# Nanobody designs against a Rap1a immunity protein domain-containing protein

The target is a Rap1a immunity protein domain-containing protein from Phyllobacterium.

Target sequence: MLSWLLPLARIMVSKDISRGGMGNEACLLVAAMVAASVLPARADGFYDGNKLLKLCRSKDFDERGVCTGYVVAAADAWASYRIVNGKPTCLRPSVTVGQVQDVVVKFLEDNPGNRDINASTIAIRALYLAFCKQD

Starting nanobody, numbered sequentially along the chain: QVQLQESGGGLVQAGGSLRLSCAASGSGTLINSMGWYRQAPGKEREFVAGINFAGITSYADSVKGRFTISRDNDTVYLQMNSLKPEDTAVYYCAAGRRLDIRRRSSVDYWGQGTQVTVSS

In silico complex, binder last:
Amino acid sequence: MLSWLLPLARIMVSKDISRGGMGNEACLLVAAMVAASVLPARADGFYDGNKLLKLCRSKDFDERGVCTGYVVAAADAWASYRIVNGKPTCLRPSVTVGQVQDVVVKFLEDNPGNRDINASTIAIRALYLAFCKQD
Amino acid sequence: QVQLQESGGGLVQAGGSLRLSCAASGSGTLINSMGWYRQAPGKEREFVAGINFAGITSYADSVKGRFTISRDNDTVYLQMNSLKPEDTAVYYCAAGRRLDIRRRSSVDYWGQGTQVTVSS
């Protein structure tokens, strides 16, 4: 990738830019494209704990619905992950969706220094501590 | 900031055993996985074993059946049995904020390393 960009940058720089804004705009565009190519790729998932907590606290009914859906999906994925690894699923049949959500939200509120990692890991850690820690 | 302190390395004859320990310290940081990497001279650092907060373990194929990883709170242990000269390396404690440290890019914190030498 870098070797491909170098010939383009050389071509853009070799043009005469002393003739007003066109040369300056071409240089700025090349610099912007190079800067964009160094941006970090997404690594950790779609939501962090800050985003999830904001959704869970929202006055917008649709955003609270996203919170509930996220937490339920994380709990279900966690159960599958445990089964694949030979562990019991820890949620008693009487545990409700509301209870699962309350556990996750409380954990997010109590752990502000850890909100910057992916929300699914935070949710799973919260559920483990509340329902599985005897493992 | 998390600090990792290794201990338990040394010299052992082939067929022998060693137990490595790594204690993690640092307030407020959620460590979700811990384990061990190793680096032999002239080779890249490679994954050895990992364990997450839920007790789920993983091992490199080359050590499976011989090494056992375990955890007690913020301390991880590597029991190394049936040691071979090929196990000679610097062993690094590794810790991550993700569930899995099998990839080096998922390791957030490294120890300073402890030498393990297996003589014939």

Every structure and outcome here is a computed prediction, with no binding measurements behind it.

## R98→S

The binder's R98, in CDR3, forms a salt bridge with the target's D44. What happens when it becomes serine?

Predicted affinity increases, so this design becomes the parent, the best so far and the base for further swaps. S98 loses the salt bridge and only grazes the target's T121. The contacts do not explain the gain, though arginine's bulk or charge may suit this spot poorly.

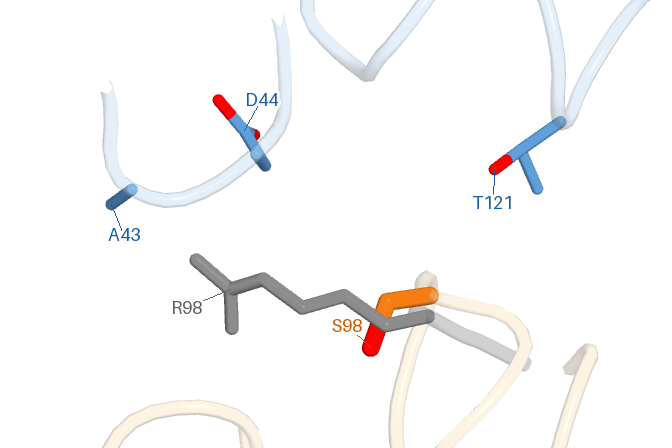
R98→S near the target's A43, D44 and T121, with the old side chain gray, the new one orange and target residues blue. Throughout, dashed lines are the polar contacts of just the one model drawn; the discussion ignores those that don't recur across predictions.

## N52→D

In CDR2, N52 hydrogen-bonds to the target's Y81. How does the similarly shaped but negative aspartate compare?

The swap is predicted to be harmless, but brings no gain and is not kept. D52 has no stable target contact, and the binder's A54 loses its packing against the target's W78. The hydrogen bond seems dispensable.

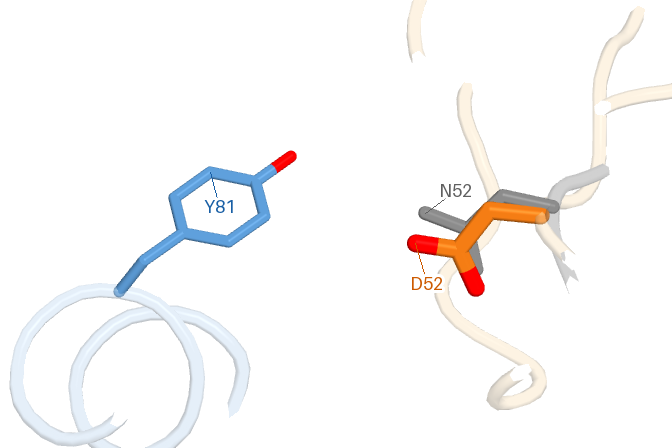
N52→D beside the target's Y81.

## G28→S

G28, in CDR1, makes a backbone hydrogen bond to the target's N114. What does adding a small polar side chain do?

Predicted affinity holds about steady, and the parent stays. S28 keeps that bond, although the binder's I31 loses its backbone bond to the target's R125. There appears to be room for serine, but no use for it.

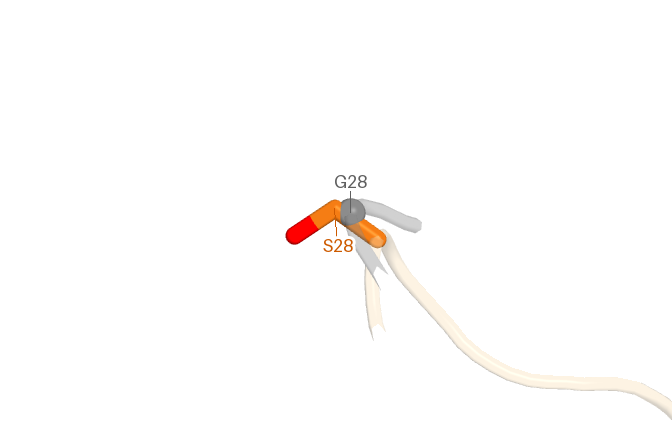
G28→S, with no target residue near enough to draw.

## L30→E and A54→T

The binder's L30, in CDR1, rests against the target's F107 and N114 and bonds to N114 through its backbone. A54, in CDR2, sits against the target's W78 and Y128. How do glutamate at 30 and threonine at 54 fare together?

The pair is predicted to be harmful and is dropped. E30 only brushes N114, while T54 keeps W78, loses Y128 and gains a backbone hydrogen bond to the target's R82. The binder's G28 and N52 also lose their hydrogen bonds. A charge probably replaces leucine's nonpolar packing poorly, but either swap could be responsible.

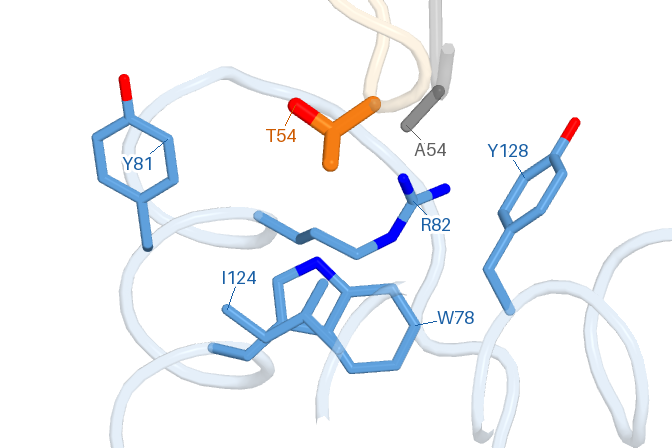
A54→T with the target's W78, Y81, R82, I124 and Y128.

## F53→R

The ring of F53, in CDR2, lies against the target's I124, R125 and Y128. What if arginine takes its place?

Predicted affinity decreases sharply, and the parent keeps F53. The design cannot be placed reliably on the target, so its contacts are unknown. Arginine probably fits this largely nonpolar patch poorly, and would bring a positive charge close to R125.

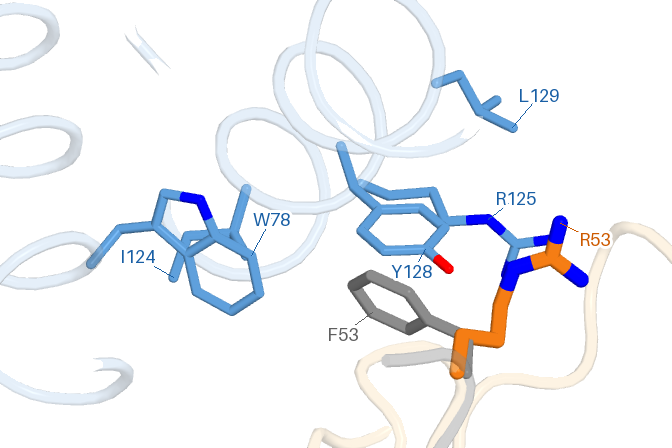
F53→R laid onto the parent's pose, with the target's W78, I124, R125, Y128 and L129.

## D100→S and S106→D

Neither D100 nor S106, both in CDR3, holds a lasting contact with the target. What comes of exchanging their side chains?

The exchange is predicted to be harmless, with no benefit, and is set aside. S100 still makes no stable contact, while D106 lies near the target's like-charged D44. Both positions seem peripheral, and any repulsion does not show in the combined result.

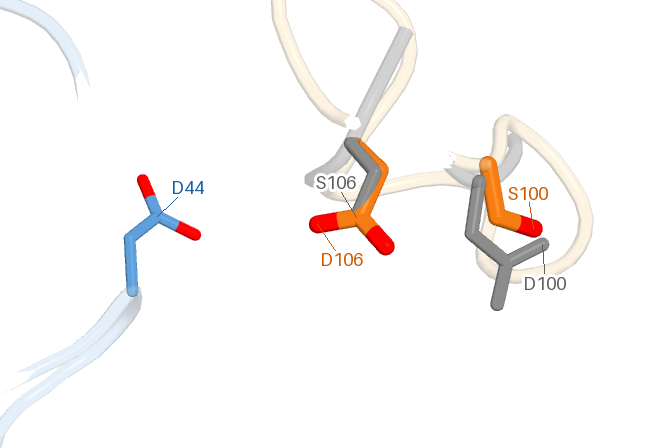
D100→S and S106→D, with the target's D44.

## N32→S and R97→K

In CDR1, N32 touches the target's T121 and hydrogen-bonds to its R125. In CDR3, R97 forms a salt bridge with the target's D116 and leans on its I117. How does the binder respond to serine at 32 and lysine at 97?

These swaps are predicted to be very harmful and are discarded. No dependable binding arrangement emerges. Serine is shorter than asparagine, and lysine lacks arginine's flat, multi-donor tip, so reach and geometry may matter as well as charge. Their separate effects are unknown.

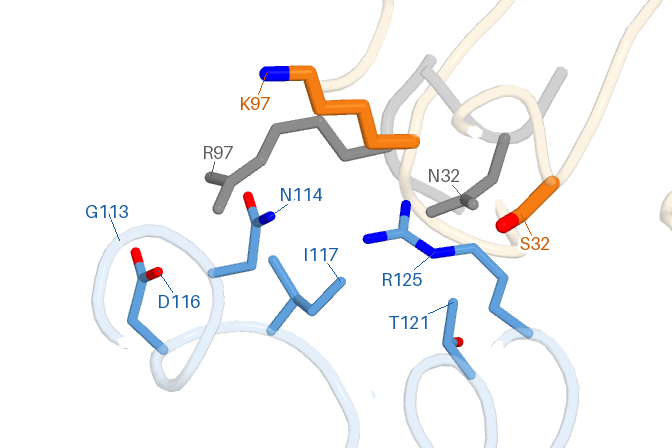
N32→S and R97→K with the target's G113, N114, D116, I117, T121 and R125.

## L30→Y and I56→P

L30 contacts the target's F107 and N114, while I56, in CDR2, nestles against its Y81 and N85. What follows from tyrosine at 30 and proline at 56?

A large decrease in predicted affinity leaves the parent in place. Y30 touches the target's F107 and N111 but loses N114, and P56 retains only Y81. The binder's N32 and N52 lose their hydrogen bonds, and its A54 leaves the target's W78. Proline may distort CDR2, though this design alone cannot divide the blame.

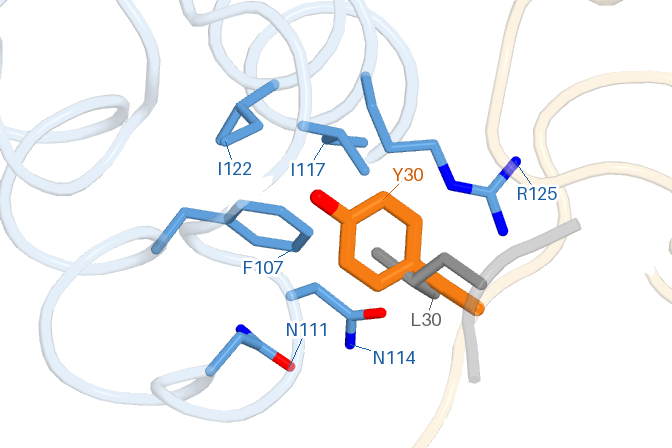
L30→Y among the target's F107, N111, N114, I117, I122 and R125.

## F53→E

F53 covers the target's I124, R125 and Y128. How does glutamate, opposite in charge to R125, do here?

It is predicted to be strongly harmful and is not kept. Again the binder finds no reliable position on the target. With both charges faring badly, the patch probably needs the broad nonpolar face that phenylalanine supplies.

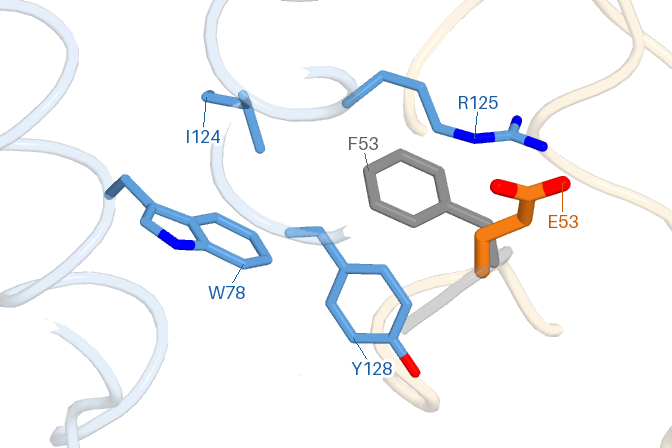
F53→E laid onto the parent's pose, with the target's W78, I124, R125 and Y128.

## L30→Y

What does tyrosine do on its own in place of L30, which lies against the target's F107 and N114?

Predicted affinity decreases, and the parent is unchanged. Y30 still touches N114 but loses F107, and the backbone bonds from binder positions 28 and 30 to N114 both disappear. The ring or its hydroxyl may push CDR1 out of place. The decrease is milder than with I56→P included, suggesting that proline adds harm of its own.

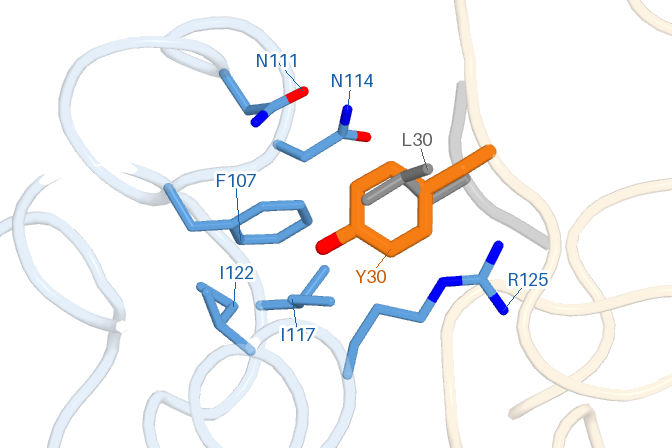
L30→Y with the target's F107, N111, N114, I117, I122 and R125.

## G28→L

The binder's G28 bonds to the target's N114 through its backbone. What is the effect of a branched, nonpolar side chain here?

Leucine is predicted to be harmful, so glycine stays. L28 loses the bond and just skims the target's R125, while the binder's L30 loses its hold on the target's F107 and N114. Since serine is tolerated, leucine's bulk probably disturbs the loop.

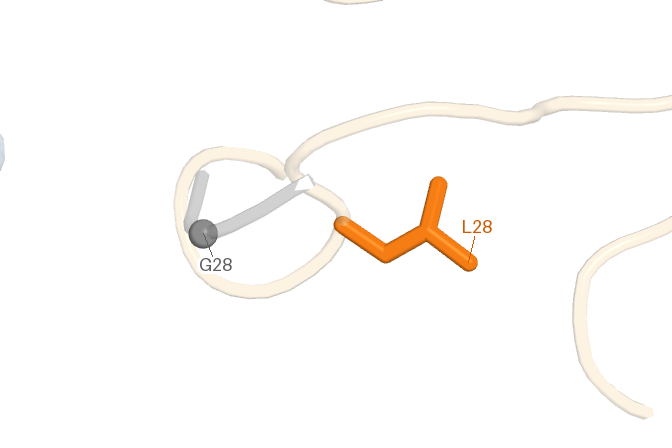
G28→L, with the old binder laid onto the new pose and no target residue near enough to draw.

## L99→G

In CDR3, L99 rests on the target's T121. What happens when its side chain is removed?

Predicted affinity decreases steeply, and the swap is dropped. The binder shifts, leaving G99 faintly touching the target's D44. L30 gains contact with the target's I117 and R125, and N32 bonds to T121, but the binder's I31 and N32 lose their bonds to R125, as does N52 to the target's Y81. Leucine may act as a brace that flexible glycine cannot provide.

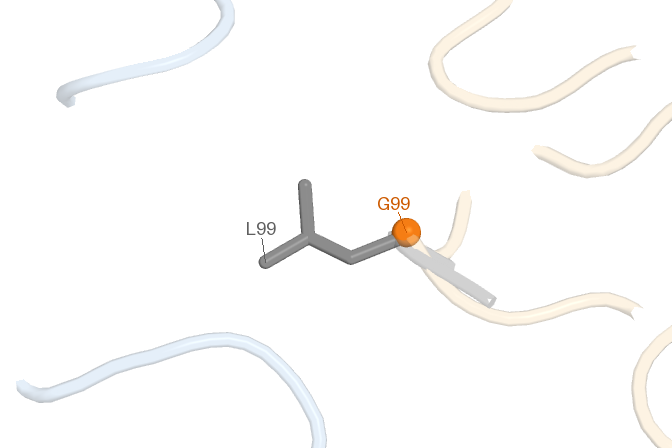
L99→G, with the old binder laid onto the new pose and no target residue near enough to draw.

## L30→W

L30 packs against the target's F107 and N114, with a backbone bond to the latter. How does tryptophan, the largest side chain, compare?

This swap is predicted to be helpful, and the design becomes the parent. W30 keeps leucine's contacts and also reaches the target's N111, I117, I122 and R125, although the binder's I31 loses its backbone bond to R125. The broad indole ring seems to fill the site while preserving the N114 bond that glutamate and tyrosine lose. Shape therefore appears to matter beyond simply being aromatic.

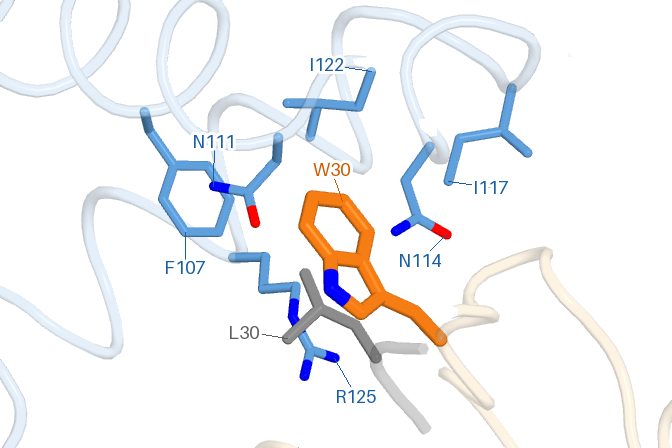
L30→W among the target's F107, N111, N114, I117, I122 and R125.

## L99→I and R104→K

In this parent, L99 lightly touches the target's T121 and I124, and R104, also in CDR3, has no stable target contact. What do isoleucine at 99 and lysine at 104 do?

Together they are predicted to be harmful, and neither is carried forward. I99 lies against the target's Y81 instead, and K104 makes no lasting contact. Isoleucine branches closer to the backbone and may fit less well, but an effect of lysine cannot be excluded.

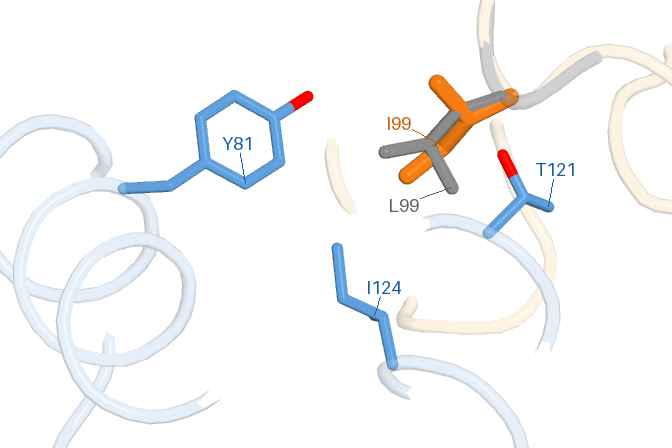
L99→I with the target's Y81, T121 and I124.

## G55→Q and S98→E

G55, in CDR2, only grazes the target's K87, and S98 has no stable target contact in this parent. What results from glutamine at 55 and glutamate at 98?

Predicted affinity increases, and both swaps are kept. E98 packs against the target's N118 and hydrogen-bonds to its side chain and backbone, as well as to the target's T121. Q55 only brushes the target's K87 and Y128. The carboxylate's new bonds are a plausible reason for the gain, though neither swap is tested alone.

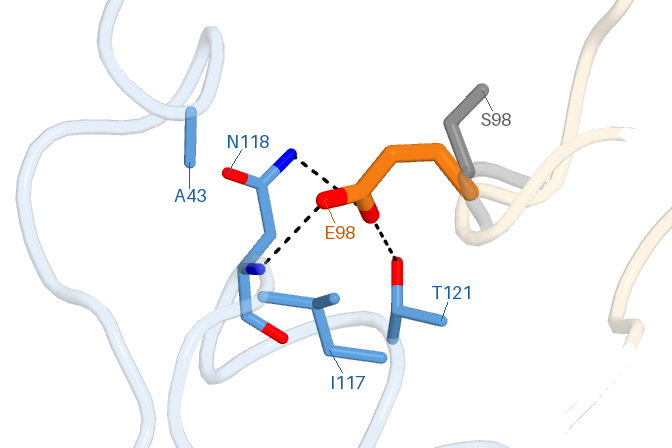
S98→E with the target's A43, I117, N118 and T121.

## The final design

The best design overall carries L30→W, G55→Q and R98→E, the last by way of serine. Its predicted affinity is far higher than at the start, and its interface is modelled with confidence.

Final sequence: QVQLQESGGGLVQAGGSLRLSCAASGSGTWINSMGWYRQAPGKEREFVAGINFAQITSYADSVKGRFTISRDNDTVYLQMNSLKPEDTAVYYCAAGRELDIRRRSSVDYWGQGTQVTVSS

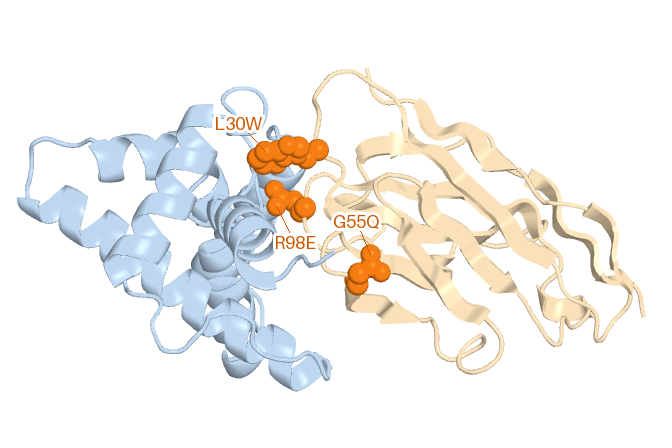
The final complex, with the target pale blue, the binder pale orange and side chains that differ from the start as orange spheres.

## What this target wants from a binder

The predictions favor two aromatic anchors on the binder: W30 in the site lined by the target's F107, N114, I117 and I122, and F53 across the target's I124, R125 and Y128. A small residue at binder position 28 seems to help CDR1 keep its backbone bonds to N114.

Around these, they favor keeping the binder's N32 for the target's R125, R97 for D116, and L99 for T121 and I124. The binder's A54 and I56 add nonpolar contact near the target's W78 and Y81, and E98 offers hydrogen-bond acceptors to the target's N118 and T121. Support for N32, A54, I56, R97 and E98 comes from paired swaps and is less certain.

On the binder, the predictions argue against either charge at 53, tyrosine at 30, leucine at 28, glycine at 99 and arginine at 98, and more tentatively against glutamate at 30, proline at 56 and isoleucine at 99.